Client: My target is a TfoX/Sxy family protein from a Deltaproteobacteria bacterium: MEKPTEAIVRLFHSLIPGDPAVERRSMFGMPCAFVNGQMFLGTFEDSLVLRVGPTRAAALHGEAGLAVFSPPRGGAWKEYLQVSPTLLGDNSRLPGLVDEALTFTAAAPPKKKAAPRRAPKQAPKT

The starting design is a 73-residue minibinder: QSWEEKVKEVKKEIKELLERLEKEAKEHPELEEKIKEVKRMAYYFPFRLMAINEDEEDELEELKKELEELKNQ

A model of the two together, with the target as the first chain:
Amino acid sequence: MEKPTEAIVRLFHSLIPGDPAVERRSMFGMPCAFVNGQMFLGTFEDSLVLRVGPTRAAALHGEAGLAVFSPPRGGAWKEYLQVSPTLLGDNSRLPGLVDEALTFTAAAPPKKKAAPRRAPKQAPKT
Amino acid sequence: QSWEEKVKEVKKEIKELLERLEKEAKEHPELEEKIKEVKRMAYYFPFRLMAINEDEEDELEELKKELEELKNQ
């Protein structure tokens, strides 16, 4: 599977918060949502990807349909939760998780100051 | 060069890769599964590009390096 499914794109659009600070962008048929220029909700293959922070992503990892985002290259993105709606089975949790990602990302400090650092992707765990 | 211009250049490179992979799939149906796997890896780059915060130049340069490596497979 090389691009987001129509089903996940429709689900993404149904989940966009009404907050006027939220900005939608799309690249190559991959819609994503931003707050303060930082992505908090995205689409990848048949999944949603939510920036909830490393503590929450780790806490949720392993529940049905929930995992720390592990892309095909570059190791795990520790701040990001990957949500598979097929495995989750019930979408009622999704608005709450999206609101959590919006809140986390809106409050997140700037990634760059003066010195180079890794982006939101974190080094793999041991 | 502005951040927006840097992002636009990377988007162009990704677009060219995806177009090349589509053409190769049509010309070489015997390679369909290999090309499909490379396309899956190629679609990671737009997602990663959108996740990089503005002015994170180190992350953008690392992305460009990885993209070049994929283009040469």

How does it sit?

Consultant: All structures and binding effects here are computed by a model, not measured. The binder's second helix lies across the target's strands, with Phe47 in a hydrophobic patch that includes the target's Met30, Met39, Phe44 and Trp77. Its first helix covers the target's Met27 and Phe28, and its third forms salt bridges to the target's Arg73 and Lys112.

Client: What happens if I change the binder's Lys11 to Leu, Met50 to Trp and Glu59 to Val?

Consultant: That variant ranks far lower. Originally, Lys11 touches the target's Met27, Met50 nestles among its Met27, Met30, Cys32 and Phe34, and Glu59 pairs with its Lys112. Tryptophan may be too bulky, but the model cannot place the variant reliably, so the cause is uncertain.

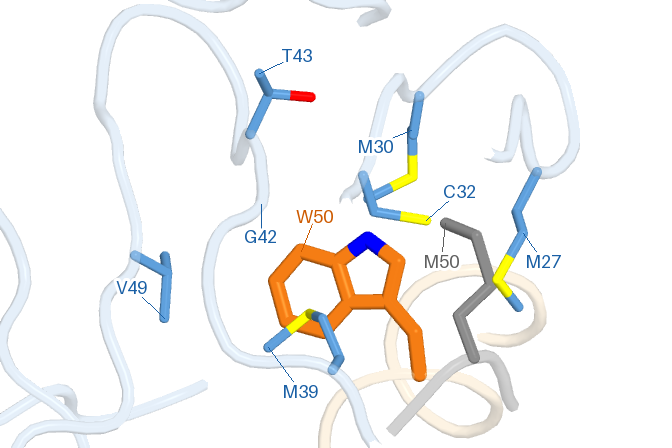
Met50 to Trp near the target's Met27, Met30 and Cys32, with the old side chain gray, the new one orange and target residues blue. Here and below, any dashes link polar atoms that lie close in one sampled model; a bond that most other predictions lack is treated as absent in the text.

Client: And Arg48 to Phe with Met50 to Trp?

Consultant: It comes out far behind in the prediction, again without a dependable placement. Arg48 originally rests against the target's Trp77. Tryptophan at 50 is common to both variants, which makes it a suspect, though it never appears alone.

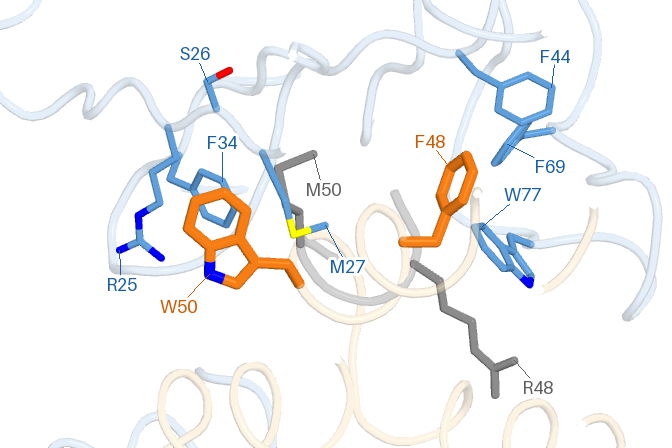
Met50 to Trp and Arg48 to Phe near the target's Met27, Phe34 and Trp77.

Client: What about Tyr44 to Pro and Glu59 to Gln?

Consultant: The pair is much less likely to bind, by the model, which finds no convincing arrangement. Tyr44 normally lies against the target's Phe44, Trp77 and Pro71 to Arg73 loop. Proline could distort the binder's helix, while glutamine lacks the charge that attracts the target's Lys112.

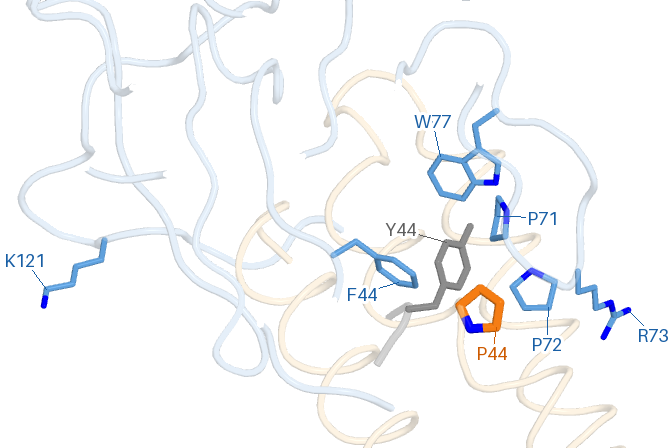
Tyr44 to Pro near the target's Phe44, Pro72 and Trp77.

Client: How about Phe47 to Leu and Asp55 to Gly?

Consultant: This ranks higher and becomes the working design. Leu47 keeps the target's Met39, Phe44, Phe69 and Trp77 as neighbors while losing others, including Met30 and Cys32. Gly55 grazes the target's Lys113, where aspartate had no consistent partner. Leucine may fit the patch more comfortably, or glycine may relax the binder's loop.

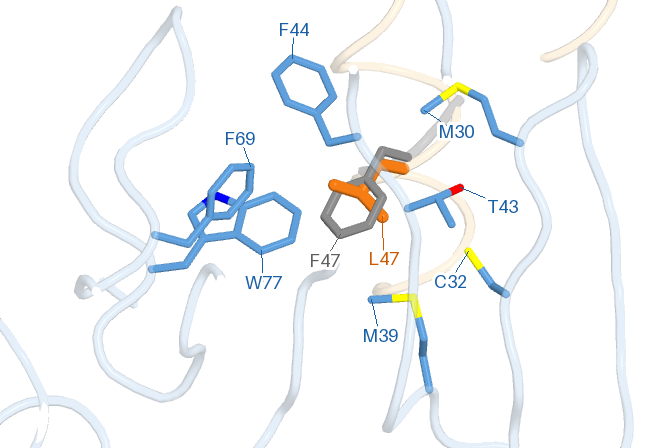
Phe47 to Leu among the target's Met39, Phe44, Phe69 and Trp77.

Client: From there, what do Pro46 to Leu and Glu69 to Asp do?

Consultant: The ranking is about level, so neither is kept. Leu46 retains the target's Met27 and Met30 but loses its Phe28, and the shorter Asp69 gives up the salt bridge to its Arg73. New contacts, such as Leu47 reaching the target's Met30, may compensate.

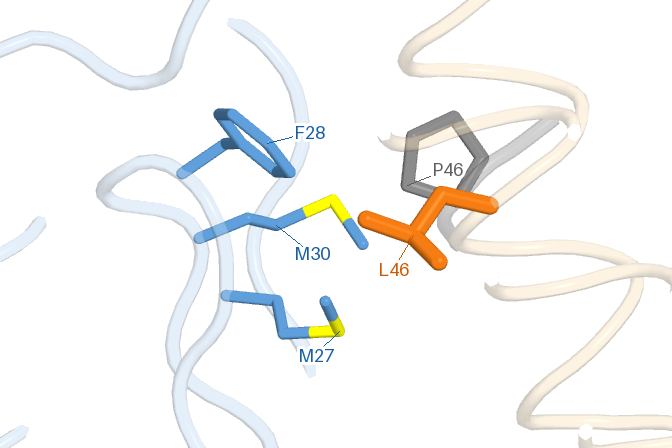
Pro46 to Leu beside the target's Met27, Phe28 and Met30.

Client: Suppose I change Arg48 to Ala and Asn53 to His?

Consultant: The variant falls far behind in the prediction. In the working design, Arg48 meets the target's Trp77, and Asn53 its Gln38 and Lys111. With no trustworthy structure for the variant, I cannot say which swap matters.

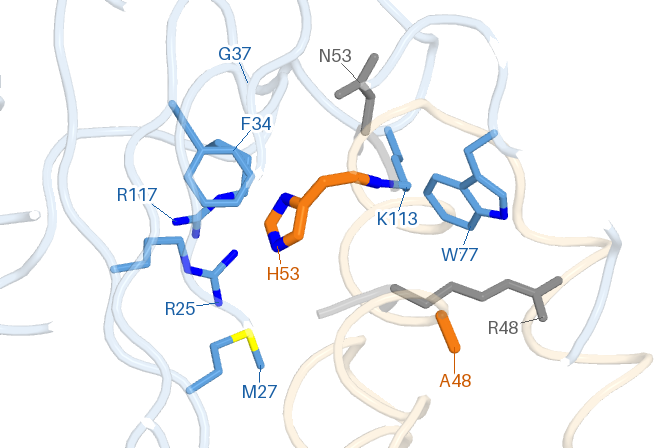
Asn53 to His and Arg48 to Ala near the target's Gly37, Trp77 and Lys113.

Client: What of Tyr44 to Phe with Leu47 to Glu?

Consultant: Binding is far less likely, by the model, and the placement is uncertain. Tyr44 loses only a hydroxyl, whereas glutamate puts a charge where leucine sits among the target's Met39, Phe44, Phe69 and Trp77. Burying that charge seems the likelier problem.

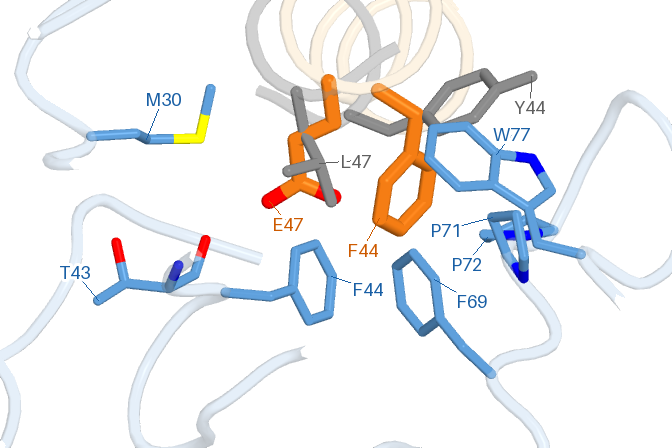
Leu47 to Glu and Tyr44 to Phe near the target's Phe44, Phe69 and Trp77.

Client: And Val7 to Ala, Ile14 to Met and Lys36 to Arg?

Consultant: Together they rank much lower, with no reliable complex. Beforehand, Val7 has no regular target partner, Ile14 leans on the target's Phe28, and Lys36 skims its Glu2. Those contacts don't explain so large a drop.

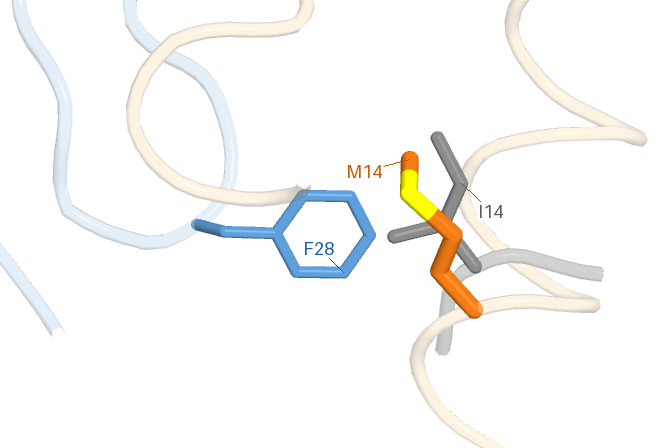
Ile14 to Met beside the target's Phe28, with the variant laid onto the working design's pose.

Client: How do Tyr43 to Ala and Glu56 to Lys fare?

Consultant: They come out far behind in the prediction, which settles on no clear arrangement. Alanine removes a ring that spans the target's Glu2, Lys3 and Met30. Lysine reverses a charge beside the target's Lys111, possibly repelling it.

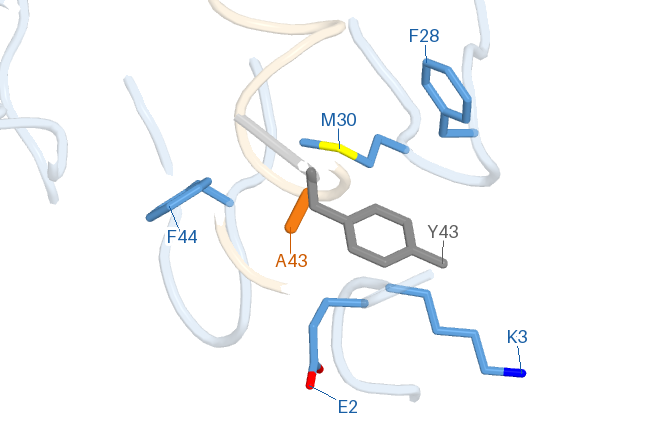
Tyr43 to Ala near the target's Glu2, Lys3 and Met30.

Client: What if Asn53 goes to Pro and Glu56 to Asp?

Consultant: The ranking hardly moves, and the working design stays. Pro53 loses the target's Gln38 and only brushes its Lys111, while Asp56 keeps both the negative charge and the Lys111 contact. The Gln38 contact looks dispensable.

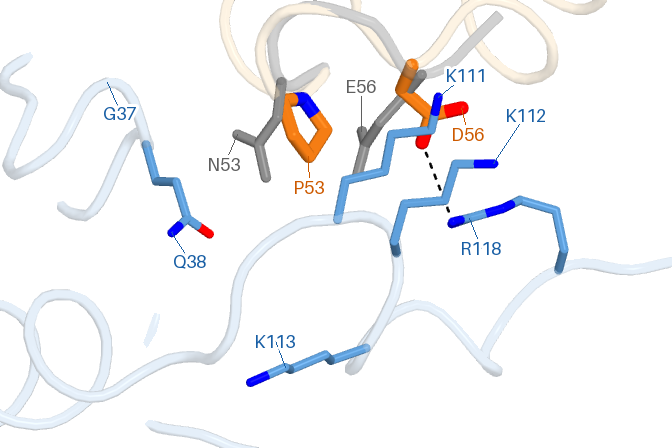
Asn53 to Pro and Glu56 to Asp near the target's Gln38 and Lys111.

Client: And Tyr44 to Trp with Gly55 to Trp?

Consultant: This variant ranks lower. Trp44 has the same target neighbors as tyrosine, and Trp55 reaches the target's Gln38 and Pro110, but the binder's Phe45 loses the target's Arg73. The added bulk apparently brings no net benefit.

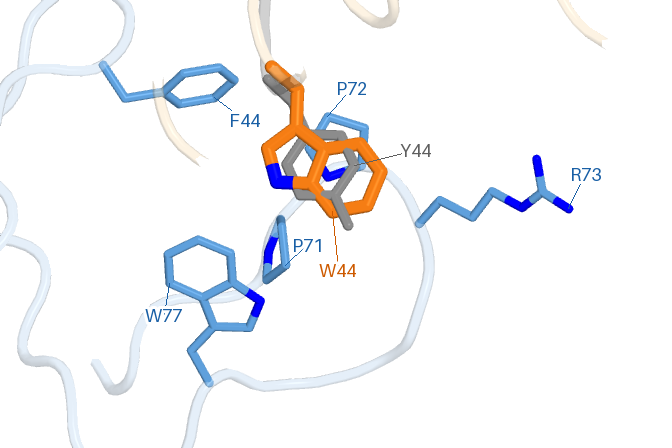
Tyr44 to Trp against the target's Phe44, Pro72, Arg73 and Trp77.

Client: What about Leu18 to Trp, Met50 to Phe and Glu66 to Tyr?

Consultant: That set is less likely to bind, by the model. The binder shifts, and Phe50 keeps only the target's Met27. Trp18 loses leucine's contact with the target's Phe28, and Tyr66 loses glutamate's faint one with its Arg73. A rigid ring at 50 may fit less well than flexible methionine.

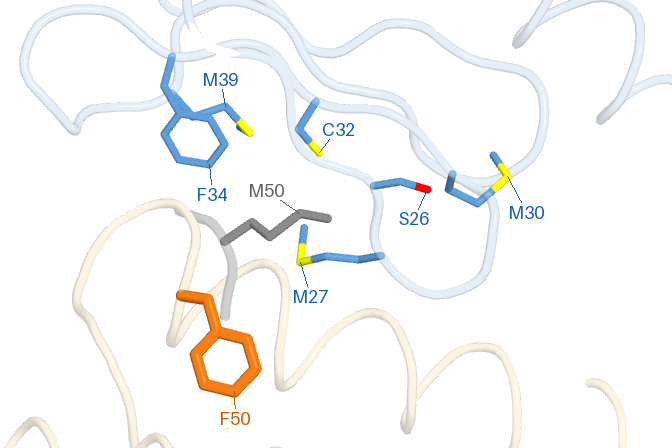
Met50 to Phe near the target's Met27, Cys32 and Phe34.

Client: How about Lys36 to Arg, Arg48 to Ala and Glu66 to Gln?

Consultant: These come out ahead in the prediction, and all join the working design. Arg36 turns a glancing contact with the target's Glu2 into a salt bridge, a plausible source of the gain. Ala48 still touches the target's Trp77, and Gln66 lightly meets its Arg73 and Gly74. Arg36 and Ala48 each appeared in a much lower-ranked variant, so the accompanying swaps evidently matter.

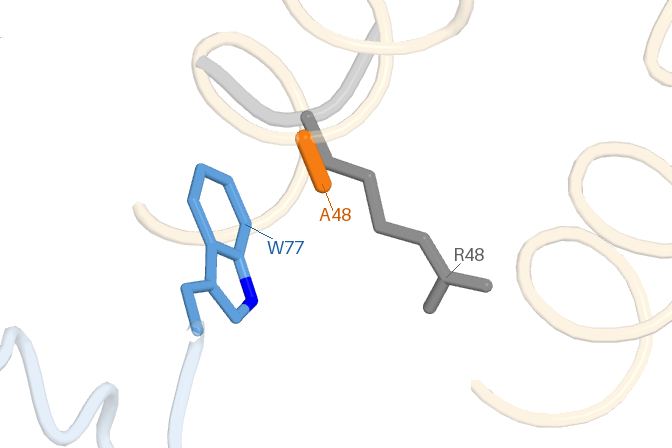
Arg48 to Ala beside the target's Trp77.

Client: What do Arg40 to Met and Met50 to Tyr do to that design?

Consultant: It ranks far lower. Met40 still touches the target's Glu45 but cannot form arginine's salt bridge. Tyr50 hydrogen-bonds to the backbone of the target's Ser26 and reaches its Arg25, but leaves its Met30. The lost charge pair, another ring at 50, or both could be responsible.

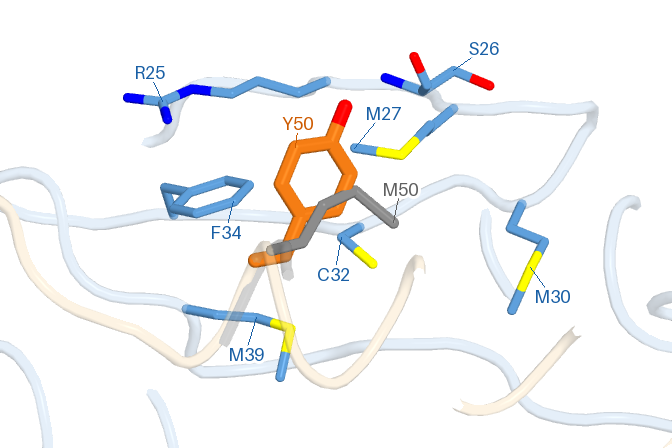
Met50 to Tyr near the target's Arg25, Ser26, Met27 and Phe34.

Client: And Arg40 to Gly with Tyr43 to Leu?

Consultant: The model makes binding less likely. Gly40 forfeits the salt bridge to the target's Glu45, and Leu43 holds the target's Met30 without reaching its Glu2 or Lys3. The binder's Lys39 also loses Glu2, suggesting that this polar edge loosens.

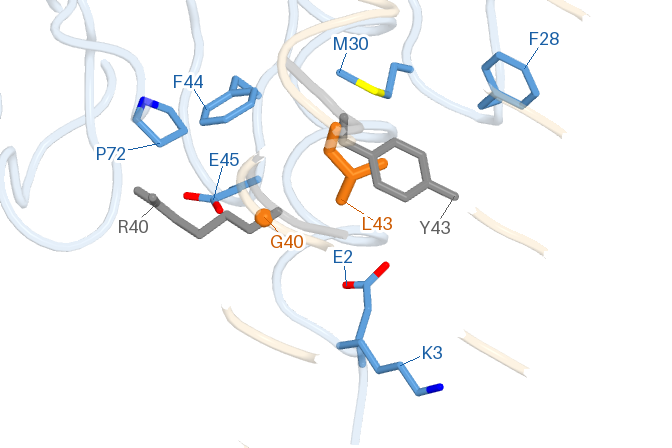
Tyr43 to Leu and Arg40 to Gly near the target's Glu2, Lys3, Met30 and Glu45.

Client: What happens with Phe45 to Trp and Glu69 to Asn?

Consultant: The pair lands far behind in the prediction. Trp45 lies against the target's Arg73 as phenylalanine does, while Asn69 drops the salt bridge to it. Aspartate also lost that bridge in a variant that stayed level, so the larger ring or the missing negative charge may matter more.

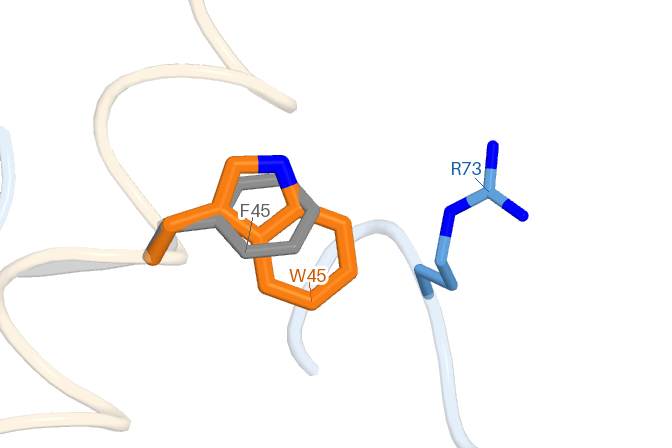
Phe45 to Trp beside the target's Arg73.

Client: And Arg36 to Tyr with Leu49 to Phe?

Consultant: They rank lower. Tyr36 trades the salt bridge with the target's Glu2 for a hydrogen bond to its Met1 backbone, and the binder's Glu22 ends up near Glu2, a like charge. Phe49 simply keeps leucine's contact with the target's Met27, so I suspect the poorer charge pairing.

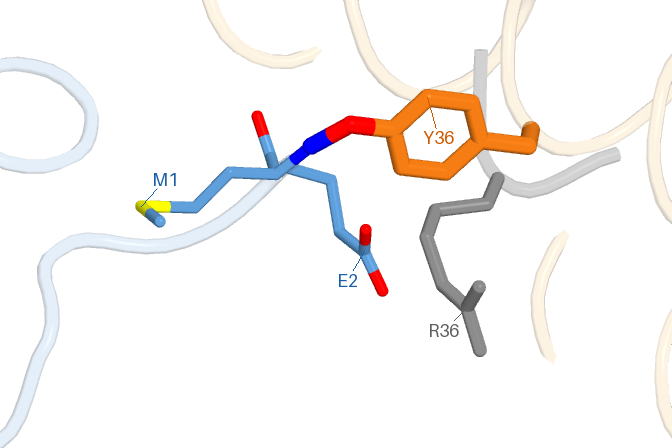
Arg36 to Tyr near the target's Met1 and Glu2.

Client: What about Leu18 to Gln and Pro46 to Arg?

Consultant: Binding becomes much less likely, by the model. Arg46 keeps proline's neighbors, the target's Met27, Phe28 and Met30, but brings charge to that nonpolar surface. Gln18 retains only a faint contact with Phe28, and the binder's Lys11 and Ile14 lose it. That ring probably prefers hydrophobic company.

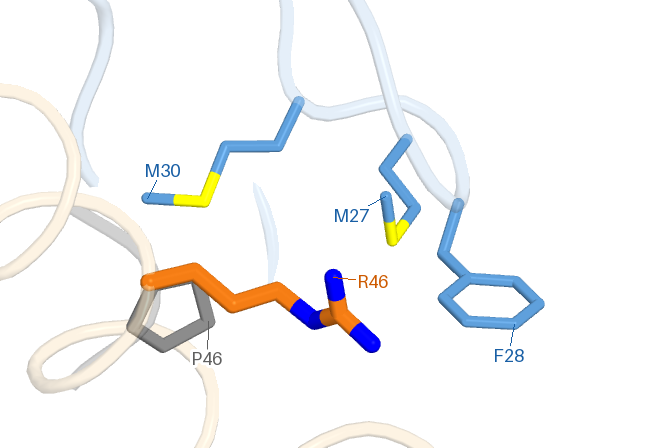
Pro46 to Arg against the target's Met27, Phe28 and Met30.

Client: And Tyr44 to Gly with Pro46 to Ala?

Consultant: This variant ranks higher, so both swaps carry forward. Gly44 gives up the target's Pro71, Pro72, Arg73 and Trp77 and just grazes its Phe44, while Ala46 keeps only its Phe28. Meanwhile, the binder's Arg40, Tyr43 and Leu47 gain the target's Pro72, Phe28 and Val49 respectively, though Met50 loses its Met30 and Phe34. Smaller side chains may let the helix settle differently, and alanine restores a backbone hydrogen-bond donor, but neither swap is isolated.

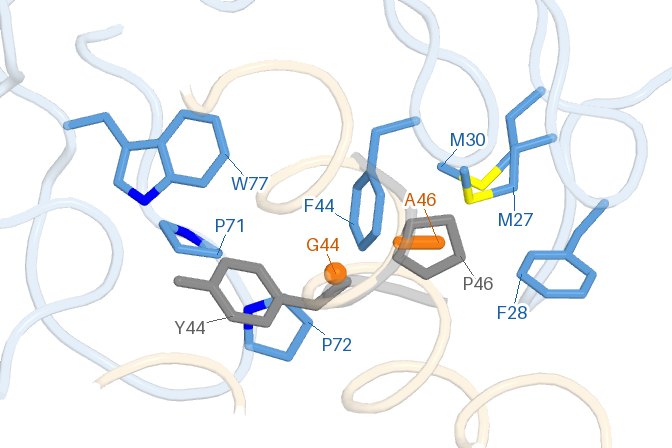
Tyr44 to Gly and Pro46 to Ala near the target's Phe28, Phe44 and Pro72.

Client: Which design is best overall?

Consultant: That one, which ranks far higher than the start and has a confidently predicted interface. It carries Lys36 to Arg, Tyr44 to Gly, Pro46 to Ala, Phe47 to Leu, Arg48 to Ala, Asp55 to Gly and Glu66 to Gln.

Its sequence is: QSWEEKVKEVKKEIKELLERLEKEAKEHPELEEKIREVKRMAYGFALALMAINEGEEDELEELKKQLEELKNQ

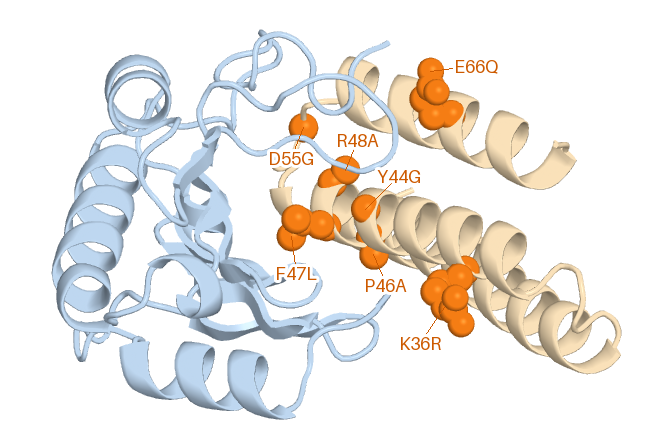
The whole final complex, with the target pale blue, the binder pale orange and side chains that differ from the start as orange spheres.

Client: So what does this target want from a binder?

Consultant: The predictions favor a hydrophobic center on the binder's second helix: leucine at 47 against the target's Met39, Phe44, Phe69 and Trp77, flexible methionine at 50 by its Met27 and Cys32, and small residues nearby at 44, 46 and 48. The binder's Ile14, Leu18 and Tyr43 cover the target's Phe28. Around the rim, they favor arginines at 36 and 40 facing the target's Glu2 and Glu45, and Phe45 and Glu69 beside its Arg73.

They disfavor aromatic rings at 50, charge at 46 or 47, proline at 44, and trimming Arg40 or Tyr43. Every swap comes with others, so these are inferences about individual positions, and real binding remains unknown.